Q: The target is the chemotaxis protein CheY from Pontibacillus: MYSVMLVDDSKLTRSFLKDQLTNSNYHVIAEAADGLEAIELFRLHKPDVTVLDIMIPYYCGMSCLRKMLEIDPTSSIIMCSSIGQQYHIQQSLCLGAKDYIVKPQFNSLKTVLDNVISSI

The starting minibinder is: SRIEEFFRVLQEKLPPFGVMLLGYLFMRENGTDEDEDIEMYREVAKELGFSSVEEMAESGRLFWSFLEGLSDEELDEYAEEVRSR

Backbone model:
């Protein structure tokens, strides 16, 4: 069973993502609605994978990505954002994100997680 | 219906969810039959990053099923949160 942290300011989005992981090898152990909370919970829970939105309050998701990889360079972080422009996708991957999901392509969530975990 | 009322809030406040549901509803009503609007939905699916309108409709079906599983209280709570954005 792999631990997952969800970072998104929408409770609806987090609830739907959790629903997509029902009856899977993934267990949501933490949820954050902003970037400061996300960093705190990342340190505390040390999740196997983090699903991270770019557009979140107080500390944007790209800054969270950088900080999480400073804390743990081997961490698996997947971006999940409404921003689908190629520049932002490539920037995230260059910083060390393992993959990028463009909202609302949530149907790929489990497959993306499986691919990331299998490559560890 | 309550989900359809929530759909209107989604279209205004969280458009990707609203458009995804629109794709599902369109395909449910028309199936895979040729229709003059199908090309519009193919373009929308591309803009949202889906490989096909069928893939967008499948995502929409999963979200609709999720909404159908919510209690009236949960649906009202999410609708209020989305409306407040």
């Amino acid at each position: 069973m792999y631990s997952v942290m969800l970072v998104d300011d929408s409770k609806l989005t987090r609830s739907f993502l959790k629903d997509q992981l029902t009856n899977s090898n993934y267990h949501v152990i933490a949820e954050a609605a902003d970037g400061l909370e996300a960093i705190e919970l990342f340190r505390l829970h040390k999740p196997d994978v983090t699903v991270l939105d770019i557009m979140i309050p107080y500390y944007c998701g790209m800054s969270c990505l950088r900080k999480m990889l400073e804390i743990d360079p081997t961490s698996s972080i997947i971006m999940c954002s409404s921003i689908g422009q190629q520049y932002h996708i490539q920037q995230s991957l260059c910083l060390g994100a393992k993959d990028y999901i463009v909202k609302p392509q949530f149907n790929s969530l489990k497959t993306v997680l499986d691919n990331v975990i299998s490559s560890i | 219906s309550r989900i359809e009322e929530f759909f209107r809030v989604l279209q205004e406040k969280l458009p990707p969810f609203g458009v995804m549901l629109l794709g599902y509803l369109f395909m449910r009503e028309n199936g895979t039959d040729e229709d003059e609007d199908i090309e519009m939905y193919r373009e929308v699916a591309k803009e949202l990053g889906f490989s096909s309108v069928e893939e967008m409709a499948e995502s929409g079906r999963l979200f609709w099923s999720f909404l159908e599983g919510l209690s009236d209280e949960e649906l009202d709570e999410y609708a209020e949160e989305v409306r407040s954005r």

A: All structures and outcomes here are computed predictions, not measurements.

Q: How would L48Q with E81N change the binder's engagement with the target?

A: It greatly weakens predicted engagement. In the starting design, our baseline, L48 rests against target P104 and makes a backbone hydrogen bond to Q105, while binder E81 hydrogen-bonds to the backbone of target K11 and L12. The mutant has no reliable pose, and neither substitution can be blamed alone. Both are dropped.

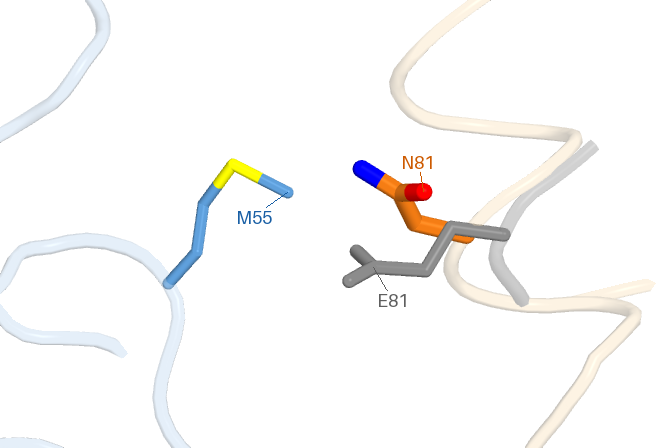
E81N near target M55, with the old binder laid onto the new pose, the old side chain gray, the new one orange and the target blue. Each close-up shows one of several predicted models, with close polar atoms joined by dashes; the description keeps to bonds found in a majority of the models.

Q: Does the F6M, F17D mutant gain or lose affinity compared with the baseline?

A: It loses much of its predicted affinity, so the baseline stays. Binder F6 touches target L12, and binder F17 lies against target T13 and F106. A charged aspartate probably suits that largely nonpolar patch poorly, but the mutant cannot be placed with confidence, and F6M may contribute.

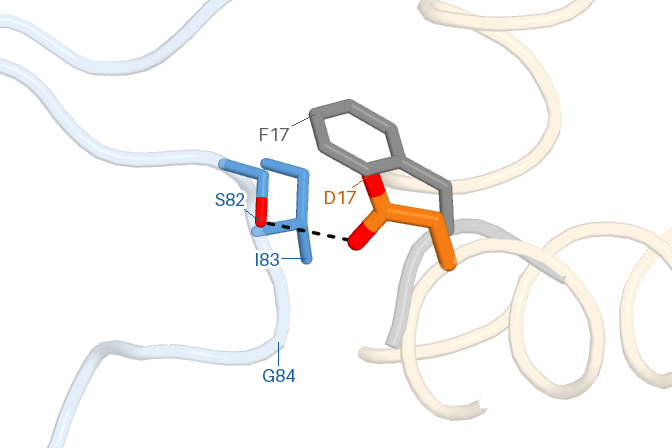
F17D with target S82, I83 and G84, the old binder laid onto the new pose.

Q: Briefly: F50I plus F63Y, and binding?

A: The pair severely impairs predicted binding and is discarded. Binder F50 covers target P104 and Q105, and binder F63 meets target L12 and F16. Losing one ring or adding a hydroxyl to the other could disturb that packing, though no dependable pose emerges to show it.

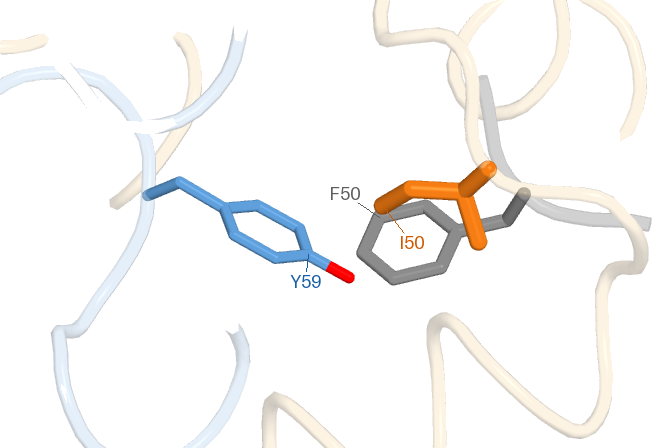
F50I with target Y59, the old binder laid onto the new pose.

Q: Would the F63L, E81I mutant be preferred over the baseline?

A: No, the baseline is predicted to bind far better and is retained. Leucine offers target L12 and F16 less surface than phenylalanine, and isoleucine's side chain cannot hydrogen-bond to the target backbone as glutamate's can. Either might matter, but the mutant's placement is uncertain.

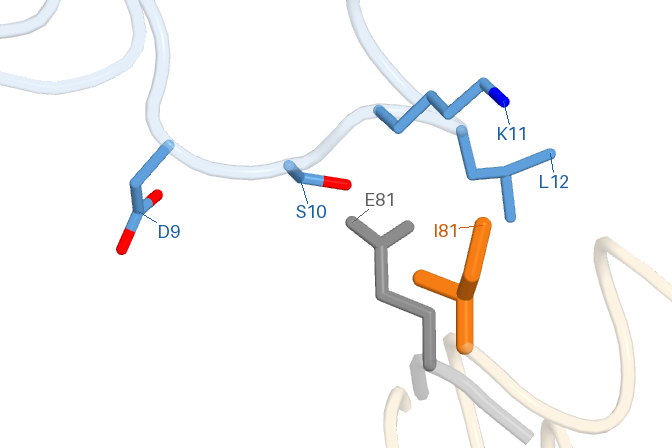
E81I with target D9, S10, K11 and L12.

Q: In what direction, if any, would F17Y with F63M move binding?

A: Upward in the predictions, making this the new baseline. Binder Y17 keeps target F106, adds L12, K103 and P104, and hydrogen-bonds to T13. Binder M63 keeps target F16 and trades L12 for F106. Elsewhere, binder V82 reaches target L12, while binder E81 loses its bond to that residue's backbone. Tyrosine seems to suit a nonpolar patch that includes a threonine hydroxyl, although the two substitutions cannot be credited separately.

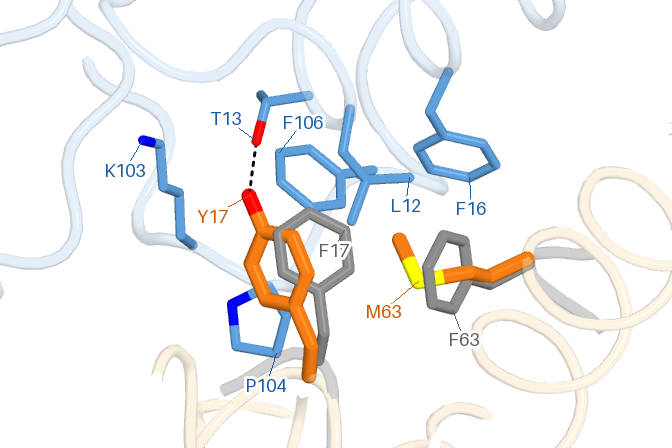
F17Y and F63M with target L12, T13, F16, K103, P104 and F106.

Q: How would F6Y change engagement?

A: It sharply weakens modelled engagement, so F6 stays. The phenylalanine sits against target L12, whereas the tyrosine mutant finds no convincing pose. Only a hydroxyl is added, which suggests that this spot lacks the room or a polar partner for it.

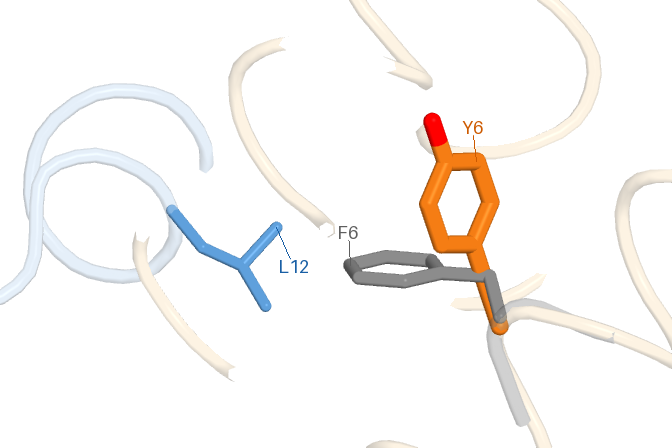
F6Y with target L12.

Q: Does Y78H gain or lose affinity?

A: It gains predicted affinity and is carried forward. Binder Y78 contacts target K11, L12 and S15, with a hydrogen bond to S15. The smaller histidine retains only K11 and L12. That hydrogen bond thus appears dispensable, but the contacts do not explain the gain.

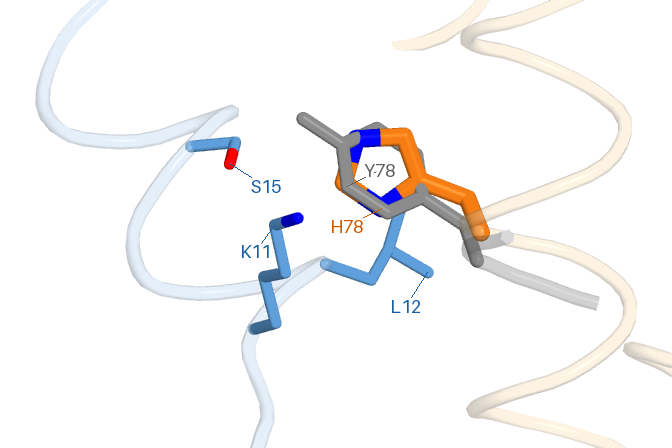
Y78H with target K11, L12 and S15.

Q: Briefly: P16S and binding?

A: It improves predicted binding and joins the baseline. Proline and serine both touch target P104, so the contacts offer no explanation. Serine might let the backbone of the binder's second helix settle more comfortably.

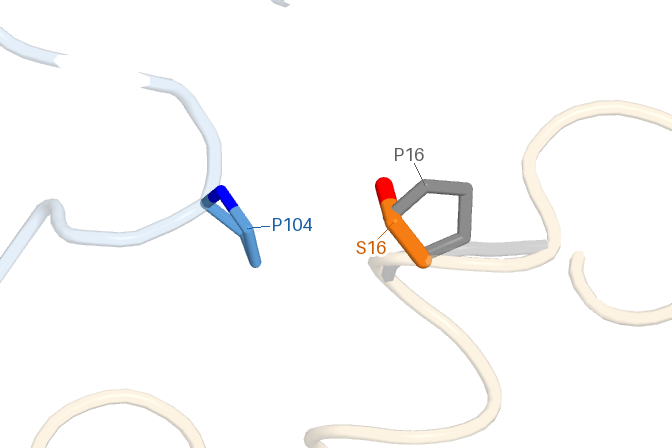
P16S with target P104.

Q: Would the E55D, L67I mutant be preferred over the baseline?

A: Yes, it is expected to bind better, and both substitutions are kept. In the binder's fourth helix, E55 hydrogen-bonds to target N107, which the shorter aspartate only grazes. Binder L67 brushes target L12, while isoleucine makes no lasting contact. Meanwhile binder E58 gains target N107, and target L12 gains binder F66 but loses binder Y17. Any benefit may come from these neighboring shifts.

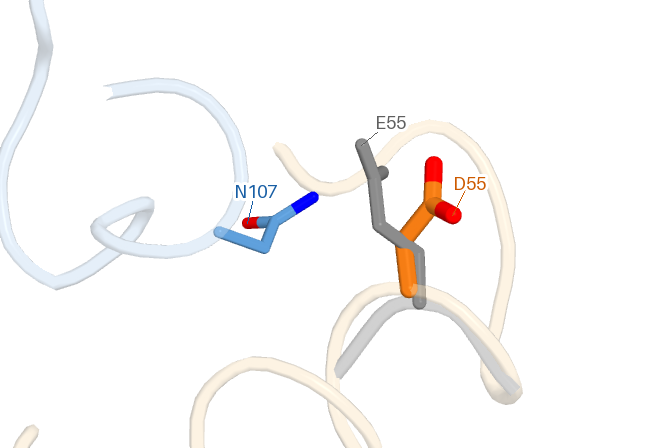
E55D with target N107.

Q: In what direction, if any, would F66H move binding?

A: Downward, as computed, so F66 remains. Its ring spans target L12, S15, F16 and D19. Histidine loses L12 but adds hydrogen bonds to S15, D19 and the F16 backbone. Among other shifts, binder E77 forms a salt bridge with target K11. The new polar contacts apparently do not make up for a large nonpolar ring.

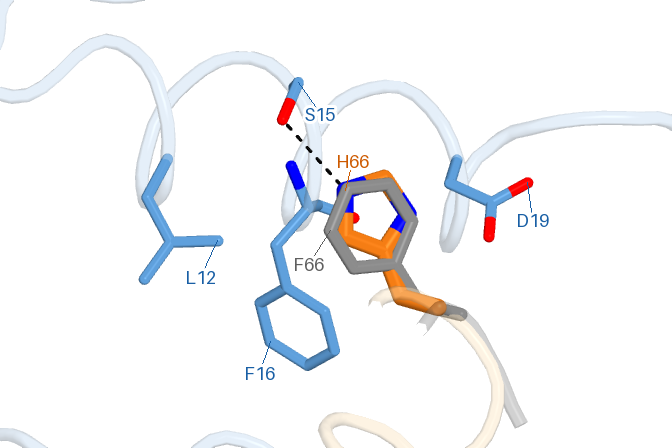
F66H with target L12, S15, F16 and D19.

Q: How would S59A, H78M and E81Q together change engagement?

A: They greatly weaken predicted engagement, and none is kept. Binder S59 hydrogen-bonds to the backbone of target P104 and F106; alanine, lacking the hydroxyl, only touches N107. Binder M78 keeps target L12 but loses K11, while binder Q81 adds bonds to the backbone of target D9 and K11. Losing the serine's bonds is a plausible cause, but it is not isolated.

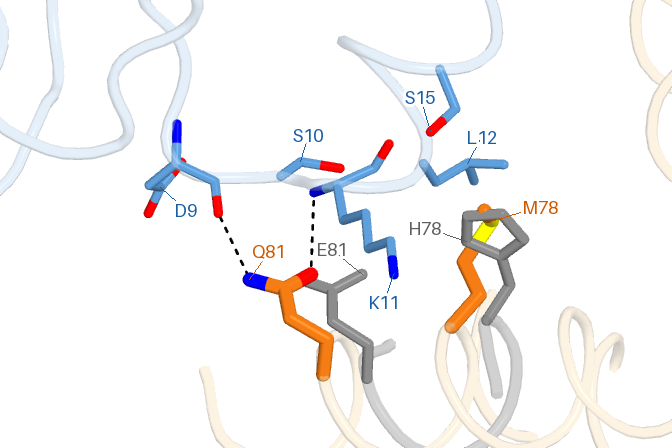
E81Q and H78M with target D9, S10, K11, L12 and S15.

Q: Does the L14P, E58V, S59N mutant gain or lose affinity?

A: It loses a great deal of predicted affinity, leaving the baseline unchanged. Binder P14 gives up leucine's faint contact with target L12, and binder V58 scarcely reaches target N107. Binder N59 hydrogen-bonds to target F106 and N107 but lacks serine's bond to P104. Binder L62, M63 and V82 also lose contacts. The larger asparagine or the rigid loop proline may shift how the binder sits.

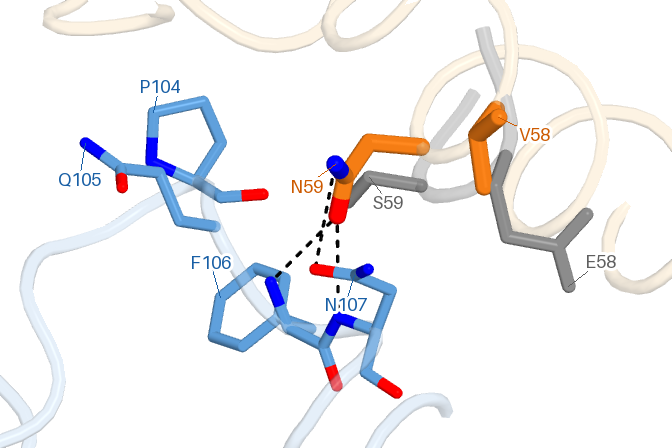
S59N and E58V with target P104, Q105, F106 and N107.

Q: Briefly: F66I and binding?

A: It badly impairs modelled binding and is dropped. No trustworthy pose replaces the one in which binder F66 lies across target L12, S15, F16 and D19. Isoleucine is nonpolar too, so the flat shape and reach of the ring probably matter.

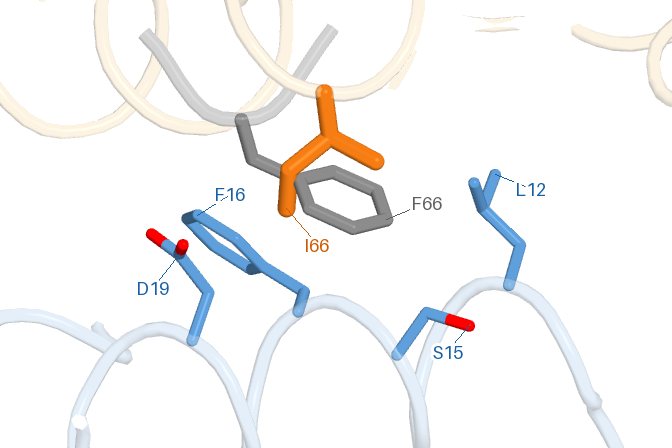
F66I with target L12, S15, F16 and D19.

Q: Would Y17L be preferred over the baseline?

A: No, the baseline is predicted to bind far better, so Y17 stays. Leucine keeps target P104 but loses F106 and the hydrogen bond to T13. This position seems to benefit from both an aromatic ring and its hydroxyl.

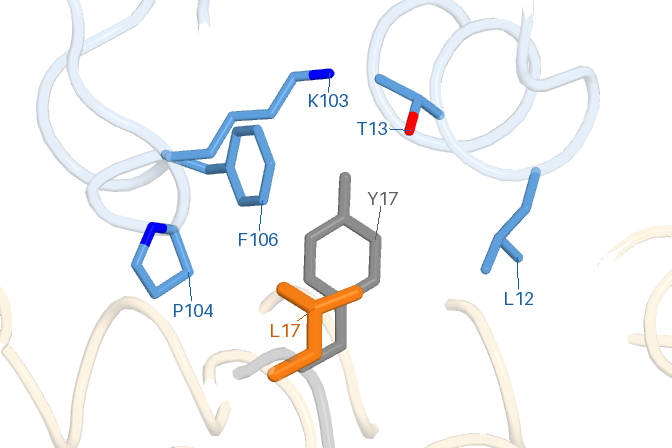
Y17L with target L12, T13, K103, P104 and F106.

Q: In what direction, if any, would F7L, Q11L and G23I move binding?

A: Upward, by prediction, and all three enter the baseline. These positions in the binder's first two helices have no persistent target contact before or after. Binder Y17 does regain target L12 and K103, so altered packing within the binder may position it better.

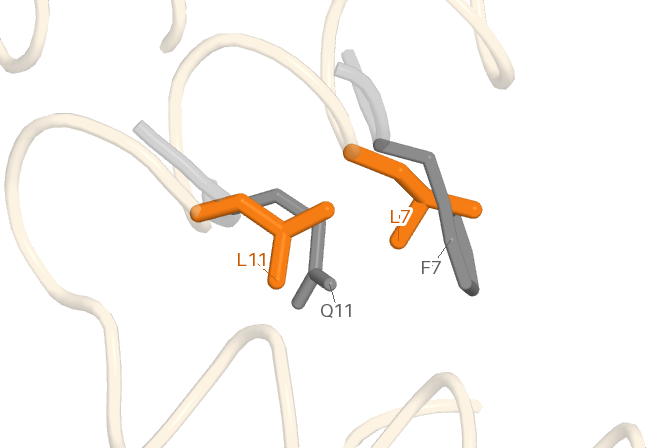
F7L and Q11L, with no target residue close enough to draw.

Q: How would F6S change engagement?

A: It weakens predicted engagement, and F6 is retained. The small, polar serine loses the ring's contact with target L12, probably leaving that leucine less well covered.

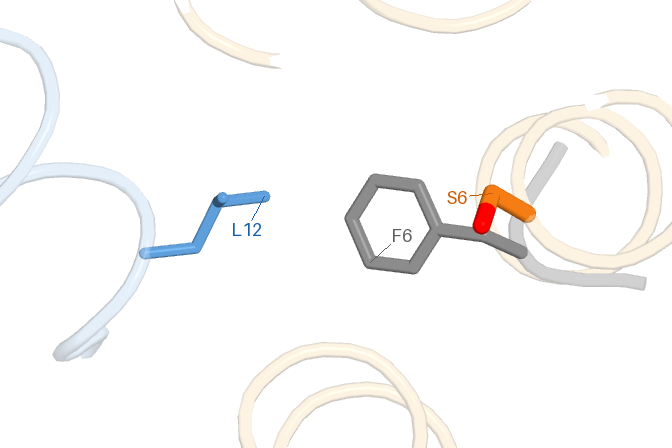
F6S with target L12.

Q: Which design comes out best overall?

A: The one carrying F7L, Q11L, P16S, F17Y, G23I, E55D, F63M, L67I and Y78H. It has a confidently modelled interface and is predicted to bind far better than the start.

Its sequence is: SRIEEFLRVLLEKLPSYGVMLLIYLFMRENGTDEDEDIEMYREVAKELGFSSVEDMAESGRLMWSFIEGLSDEELDEHAEEVRSR

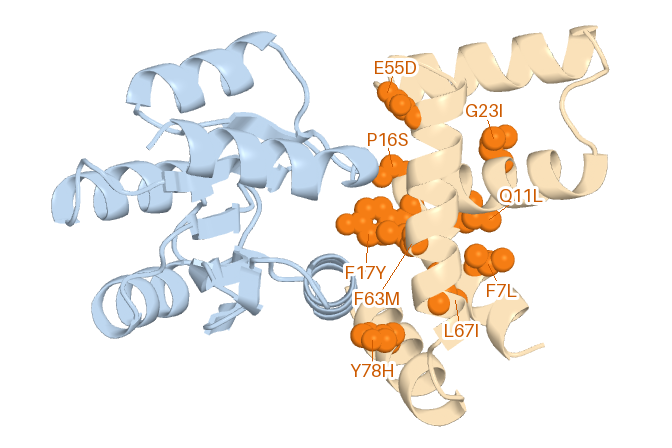
The whole final complex, with the target pale blue, the binder pale orange and side chains that differ from the start as orange spheres.

Q: What does this target want from a binder?

A: The predictions favor nonpolar cover over target L12, F16, P104 and F106, with a few well-placed hydrogen bonds. The clearest preferences on the binder are phenylalanine at 6 and 66, and tyrosine at 17, which links target T13 to the loop around P104. Serine is favored over proline at binder position 16, and histidine over tyrosine at 78.

Other positions are supported by contacts, without being tested alone. Binder M20, L48 and F50 surround target P104, and binder M63 bridges target F16 and F106. Binder S59 and E81 hydrogen-bond to the target backbone, and binder R85 pairs with target D9.

On the binder, the predictions argue against tyrosine or serine at 6, leucine at 17, and histidine or isoleucine at 66, and more tentatively against replacing S59 or E81. They do not favor gaining hydrogen bonds at the expense of a well-fitted nonpolar ring.